The starting design is a 63-residue minibinder whose two helices lie against the strands and an adjoining loop of its target, mouse Artemin.

Target sequence: AGTRSSRARTTDARGCRLRSQLVPVSALGLGHSSDELIRFRFCSGSCRRARSQHDLSLASLLGAGALRSPPGSRPISQPCCRPTRYEAVSFMDVNSTWRTVDHLSATACGCLG

Starting binder sequence: SKELLKQYRKMLRKDKKLQREHKKRVYKEVKDKEEARRLIEEYERPFDKRAEQILEDMREEAQ

Co-folded model of the target and the binder:
């Protein structure tokens, strides 16, 4: 999906792409007690190059101050960099029980919306 | 990174230890050879998947 159409995007270090970090299972907010680390893959980056005409026009209006901005809210003028595919991740808890969490880690990214 | 590889090696060692202990227990407690084989295969399947994932991650890190 995103990788097939992303020749220019893959040369743009700020573009939407798959990233990876080794994280403690305990930091995932799952409620399982585990001493293990897992490789967590996620998407981040800009989707400015995937903007629709709507997005471009909204950005222009915002830059010109032609729209009122509600307090604590700013319109989003580009698609979101999001996972388009996921994989399950398995780890062992402190009781030596395997735990599998579906759709935990991303395997592909795209600009959606 | 050296720290990532160290963690993966430690994890694989612990996995091997658990698999050995389980296999020993199964052969001690389960008399039917077919059932013993099935129990071992079932127990080892998630370890095999994890080892495969670790090898893939290590290959990606070498790129």
């Amino acid at each position: 999906a995103g990788t097939r159409s992303s020749r220019a995007r893959t040369t743009d270090a700020r573009g939407c792409r798959l990233r990876s970090q080794l994280v403690p299972v305990s930091a995932l907010g799952l409620g399982h007690s585990s001493d293990e680390l897992i490789r967590f893959r996620f998407c981040s980056g800009s989707c400015r190059r995937a903007r629709s005409q709507h997005d471009l026009s909204l950005a222009s209006l915002l830059g010109a101050g032609a729209l009122r901005s509600p307090p604590g809210s700013r319109p989003i003028s580009q698609p979101c960099c999001r996972p388009t595919r996921y994989e399950a991740v398995s780890f062992m808890d402190v009781n030596s029980t395997w735990r599998t969490v579906d759709h935990l880690s991303a395997t592909a990214c795209g600009c959606l919306g | 990174s050296k720290e990532l590889l160290k963690q993966y090696r430690k994890m694989l060692r612990k996995d091997k230890k658990l698999q050995r202990e389980h296999k020993k227990r199964v052969y001690k407690e389960v008399k039917d050879k077919e059932e013993a084989r099935r129990l071992i295969e079932e127990y080892e399947r998630p370890f095999d998947k994890r080892a495969e994932q670790i090898l893939e991650d290590m290959r990606e890190e070498a790129q």

All structures and binding effects described here are computed predictions, not measurements. On the binder's first helix, Leu4, Gln7 and Leu18 rest against Artemin's Leu22, Leu37 and Met92, respectively. On the second, Pro46, Phe47 and Arg50 gather around target Trp98, and Phe47 also reaches target Met92. Salt bridges join binder Arg50 to target Glu36, binder Asp57 and Glu61 to target Arg39, and binder Glu60 to target Arg41. Each round modifies the incumbent, the best design so far.

Round 1 changes Lys49 to Glu, reversing a second-helix charge that has no lasting contact with Artemin. The predicted stability of the complex is essentially unchanged, and the incumbent stays. Glu49 also has no partner, which may explain the tolerance, although binder Leu4 and Asp57 pick up contacts.

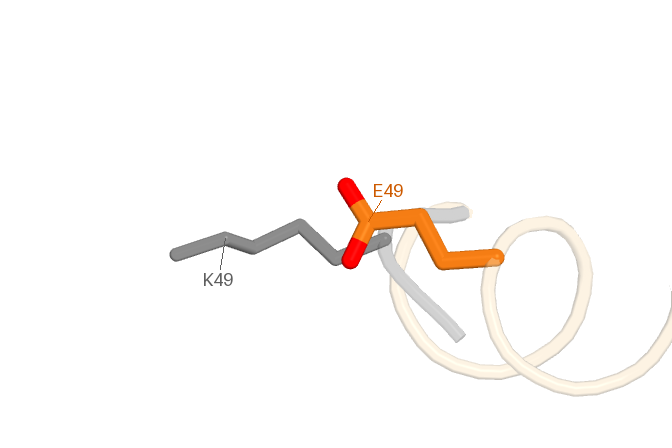
Lys49 to Glu, with no target residue near enough to draw; close-ups show old side chains in gray, new ones in orange and target residues in blue. The close-ups each come from a single predicted structure, whose polar contacts are dashed; the discussion ignores those that don't recur across predictions.

Round 2 combines Gln7 to Tyr, Pro46 to Tyr, Arg50 to Trp and Gln53 to Tyr. Gln53 has no regular partner, while the others touch target Leu37, Trp98 and Glu36 between them. The binder is expected to bind far less tightly and is discarded. It cannot be placed reliably; crowding by aromatic rings and loss of the Arg50 salt bridge are both plausible causes.

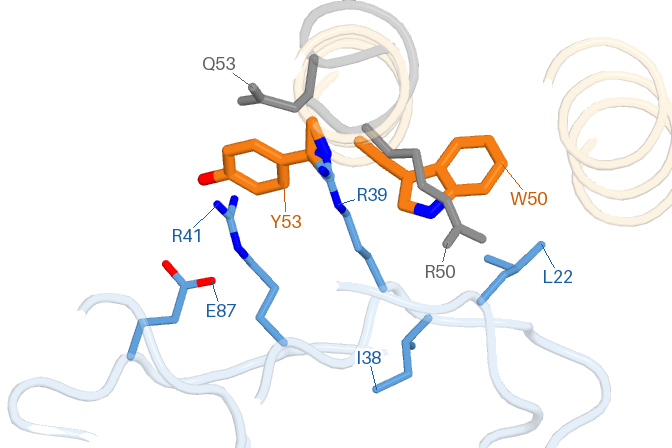
Arg50 to Trp and Gln53 to Tyr near target Leu22, Ile38, Arg39, Arg41 and Glu87, with the old binder superimposed on the new pose.

Round 3 changes Asp32 to Ser in the binder's loop, with Asp48 to Asn and Ile54 to Leu in the second helix. None of these positions consistently touches Artemin. The predicted effect on binding is neutral, and the set is not kept. The new residues remain outside the interface, while binder Tyr8 gains a hydrogen bond to target Arg39 and binder Lys14 a salt bridge to target Asp35, without evident benefit.

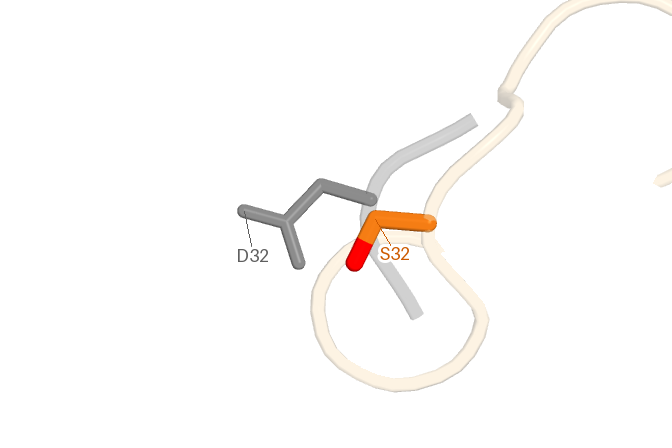
Asp32 to Ser, with no target residue in range.

Round 4 takes Ile54 to Leu alone, at a position without a persistent target contact. The replacement is predicted to destabilize the complex and is dropped. The pose becomes uncertain, and the contacts do not explain why the same leucine is tolerated in the preceding combination.

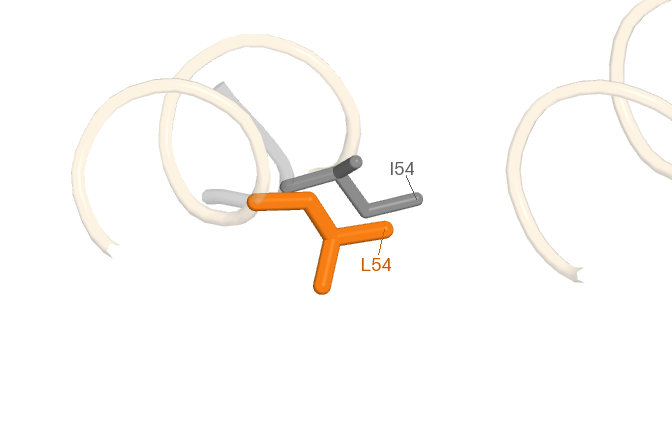
Ile54 to Leu, with no target residue close enough to show.

Round 5 combines Leu4 to Val, Tyr8 to Asp and Phe47 to Ile. Leu4 lies on target Leu22, Tyr8 grazes target Leu22 and Arg39, and Phe47 spans target Met92 and Trp98. Weaker binding is expected, so the incumbent stands. No dependable pose emerges, but all the new side chains are smaller and may cover these nonpolar surfaces less well.

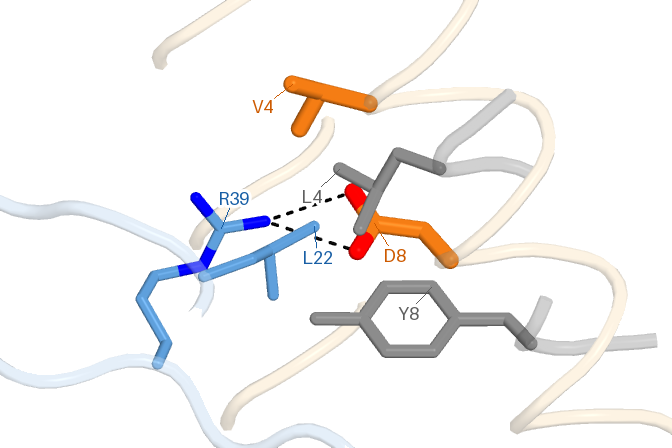
Leu4 to Val and Tyr8 to Asp beside target Leu22 and Arg39.

Round 6 revisits those positions with Leu4 to Gln, Tyr8 to Leu and Phe47 to Met, adding Pro46 to Val where proline meets target Trp98. The modelled effect on binding is negative, and none is retained. Gln4 and Leu8 both contact target Leu22 and Leu37, Gln4 hydrogen bonds to the Leu22 backbone, and Val46 still meets target Trp98. However, Met47 touches only target Met92, binder Leu18 leaves that methionine, and binder Asp57 loses its salt bridge to target Arg39. These losses may outweigh the added packing.

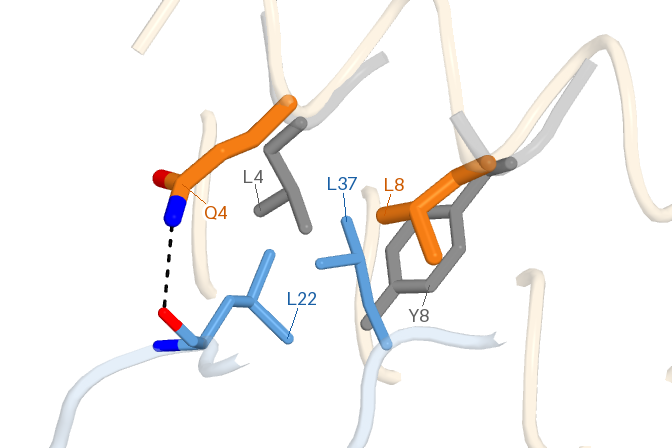
Leu4 to Gln and Tyr8 to Leu beside target Leu22 and Leu37, with the old binder superimposed on the new pose.

Round 7 changes Asp15 to Lys, at a first-helix site with no regular target partner. This is predicted to stabilize the complex, and the variant becomes the incumbent. Lys15 makes no lasting contact itself, but binder Lys10 now pairs with target Asp35, and binder Gln7 touches target Glu36 and hydrogen bonds to the backbone of target Leu37. Binder Glu61 releases target Arg39. The likely benefit is indirect: exchanging a negative charge for a positive one may help the helix settle against Artemin's acidic loop.

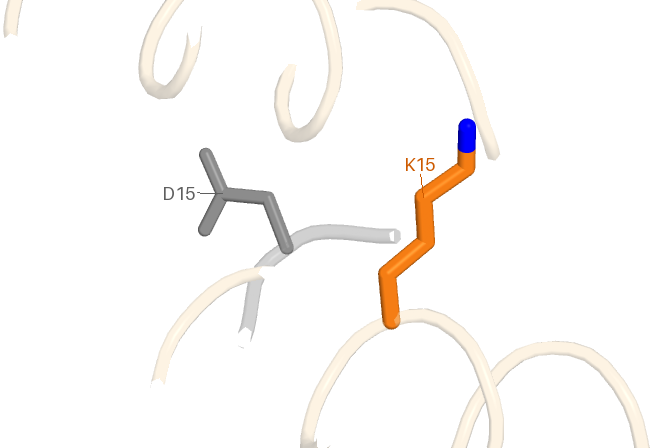
Asp15 to Lys, with no target residue in range.

Round 8 introduces Lys16 to Tyr, Glu21 to Gln, His22 to Phe and Glu29 to Thr, all at first-helix positions outside the interface. The binder is expected to bind about as tightly, and the incumbent remains. None of the new residues engages Artemin, and a salt bridge that the incumbent's Lys14 makes to target Asp35 disappears at little apparent cost.

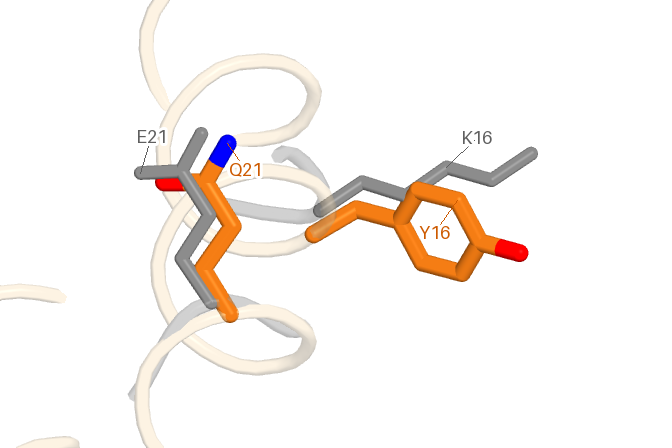
Lys16 to Tyr and Glu21 to Gln, with no target residue near enough to draw.

Round 9 changes Met11 to Leu, where the first helix leans on target Trp98. The computed effect on binding is neutral, and methionine stays. Leucine preserves the contact, suggesting that either nonpolar side chain suits the indole ring. Binder Lys14 trades its bridge to target Asp35 for contact with target Met92.

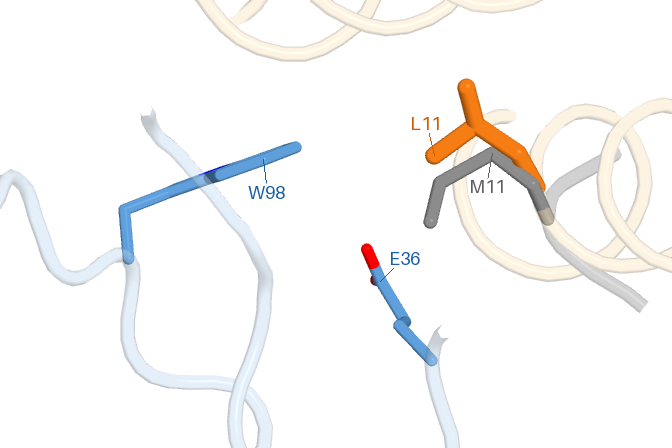
Met11 to Leu beside target Glu36 and Trp98.

Round 10 combines Lys14 to Arg, Pro46 to Met, Arg50 to Ala and Glu60 to Tyr. Lys14 pairs with target Asp35, Glu60 with target Arg39 and Arg41, and Pro46 touches target Trp98. Arg50 engages Artemin's Glu36, Trp98 and Leu37 backbone. The set is predicted to destabilize the complex severely and is rejected. Without a credible pose the cause is uncertain, although alanine and tyrosine cannot supply the salt bridges of the residues they replace.

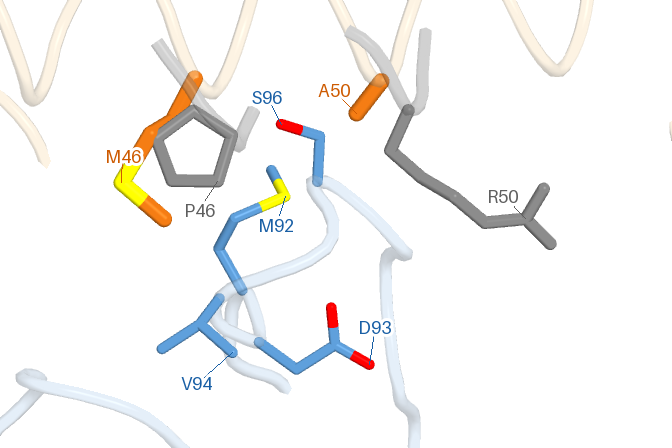
Arg50 to Ala and Pro46 to Met near target Met92, Asp93, Val94 and Ser96, with the old binder superimposed on the new pose.

Round 11 makes Arg20 to Lys in the first helix, Asp32 to Ser in the loop and Arg59 to Glu in the second helix, all at noncontacting sites. Binding is expected to be about as tight, and the incumbent holds. The new residues stay unengaged. Binder Glu61 regains target Arg39, binder Lys14 shifts from target Asp35 to Met92, and binder Gln7 leaves target Glu36, changes that may roughly cancel.

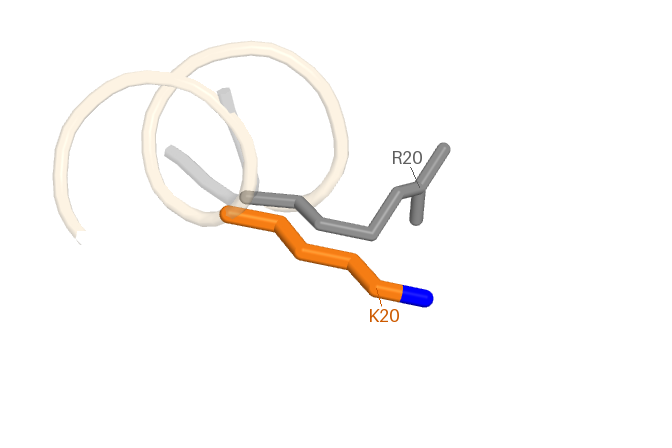
Arg20 to Lys, with no target residue in range.

Round 12 combines Glu3 to Met, Lys14 to Asn and Phe47 to Ile. Glu3 brushes target Leu37, Lys14 pairs with target Asp35, and Phe47 covers target Met92 and Trp98. The predicted effect on binding is strongly negative, and the variant is set aside. Its placement is unreliable. Every variant lacking Phe47 has fared poorly, which suggests that the ring matters, though none isolates it.

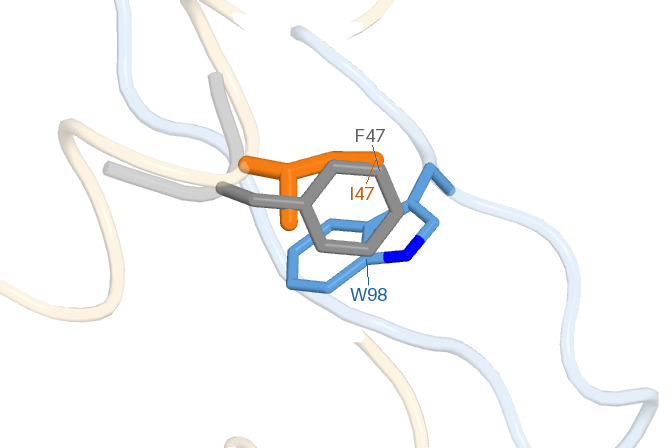
Phe47 to Ile beside target Trp98, with the old binder superimposed on the new pose.

Round 13 makes Lys10 to Arg, Lys14 to Leu and Asp57 to Glu. Both lysines pair with target Asp35, while Asp57 holds target Arg39 through packing, a salt bridge and a backbone hydrogen bond. The modelled complex is less stable, so the incumbent stays. Arg10 keeps its bridge and adds a bond to the target backbone, but Leu14 loses contact and Glu57 retains only packing. The lost polar interactions may be responsible, even though binder Glu61 again pairs with target Arg39.

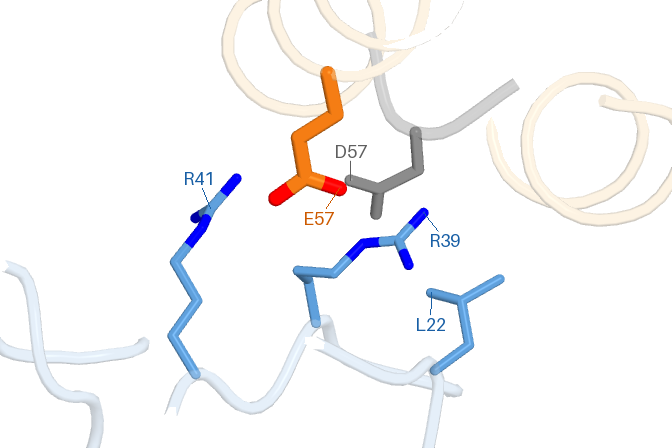
Asp57 to Glu beside target Leu22, Arg39 and Arg41.

Round 14 changes Leu5 to Glu in the binder's first helix, with Arg37 to Glu and Ala51 to Leu in the second; none has a regular target partner. The binder is expected to bind slightly more tightly and becomes the incumbent. The contacts are unchanged and do not explain this small gain.

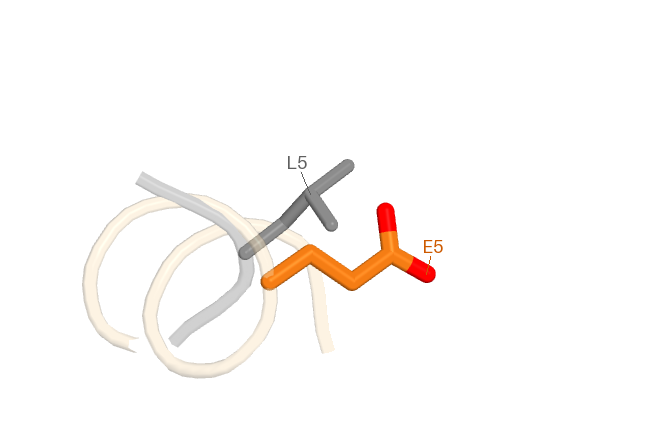
Leu5 to Glu, with no target residue close enough to show.

Round 15 combines Glu3 to Gln, His22 to Phe, Lys49 to Glu and Gln53 to Val. Of these binder residues only Glu3 reaches Artemin, lightly, at its Leu37. The predicted effect on binding is slightly positive, and all are carried forward. Gln3 now rests against target Leu37, while the others remain uninvolved. Removing a charge beside a nonpolar residue may help, but its contribution cannot be separated from the rest.

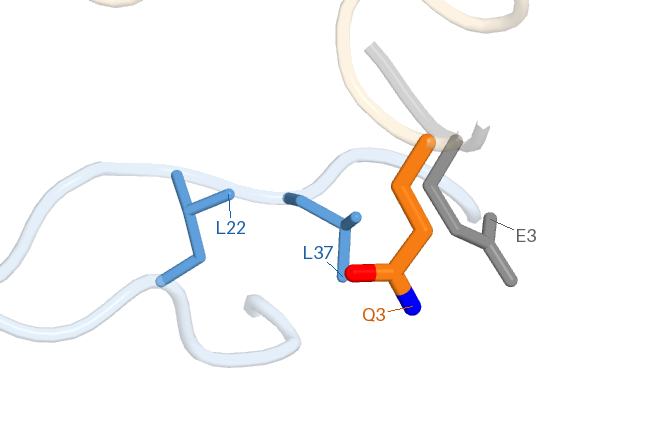
Glu3 to Gln beside target Leu22 and Leu37.

Round 16 changes Lys10 to Asn, where the lysine pairs with target Asp35. The replacement is predicted to destabilize the complex and is not adopted. Asn10 has no steady partner, presumably because it is shorter and uncharged. Binder Asp57 and Glu60 also lose their bridges to target Arg39, suggesting a wider shift in seating.

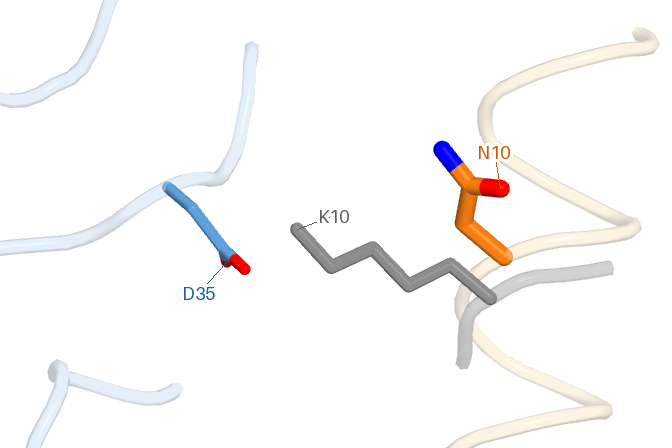
Lys10 to Asn beside target Asp35.

Round 17 changes Leu4 to Trp, at the contact with target Leu22. The binder is expected to bind less tightly, and leucine stays. Trp4 touches target Leu22 and Arg39, but binder Gln3 moves from target Leu37 to Leu22, and binder Lys10 exchanges its salt bridge with target Asp35 for a backbone hydrogen bond. The bulky ring may displace the first helix.

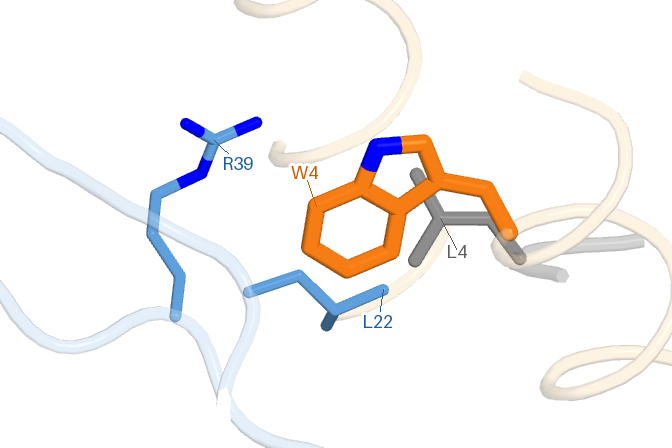
Leu4 to Trp beside target Leu22 and Arg39.

The best design overall carries Asp15 to Lys and the replacements of rounds 14 and 15. It is predicted to bind far better than the starting design, with moderate confidence in the modelled interface.

Final binder sequence: SKQLEKQYRKMLRKKKKLQREFKKRVYKEVKDKEEAERLIEEYERPFDERLEVILEDMREEAQ

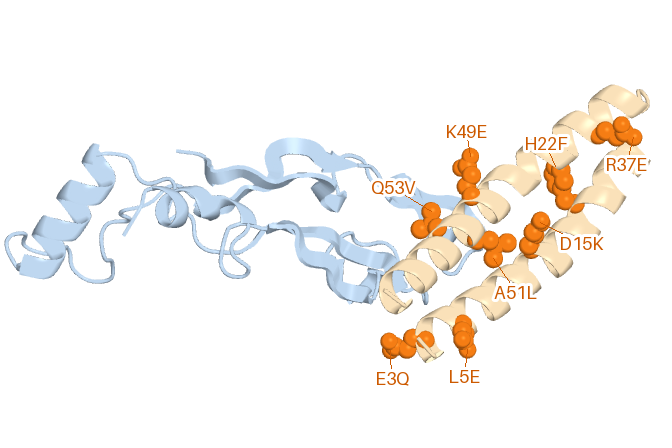
The whole final complex, with Artemin in pale blue, the binder in pale orange and side chains that differ from the start as orange spheres.

The predictions favor a binder that covers Artemin's nonpolar patches and complements the charges beside them. Target Met92 and Trp98 are served by nonpolar side chains at binder positions 11, 18, 46 and 47, with methionine or leucine acceptable at 11 and phenylalanine apparently preferred at 47. Target Leu22 and Leu37 suit the medium-sized Leu4 and the neutral Gln3 and Gln7.

Artemin's acidic Asp35 and Glu36 favor positive charge on the binder, directly at Lys10 and Arg50 and probably indirectly at Lys15, while the Lys14 bridge appears more dispensable. Its basic Arg39 and Arg41 are matched by binder Asp57, Glu60 and Glu61. The predictions argue against tryptophan at position 4, removing the charge at position 10, and replacing several established interface residues at once, even when new contacts form.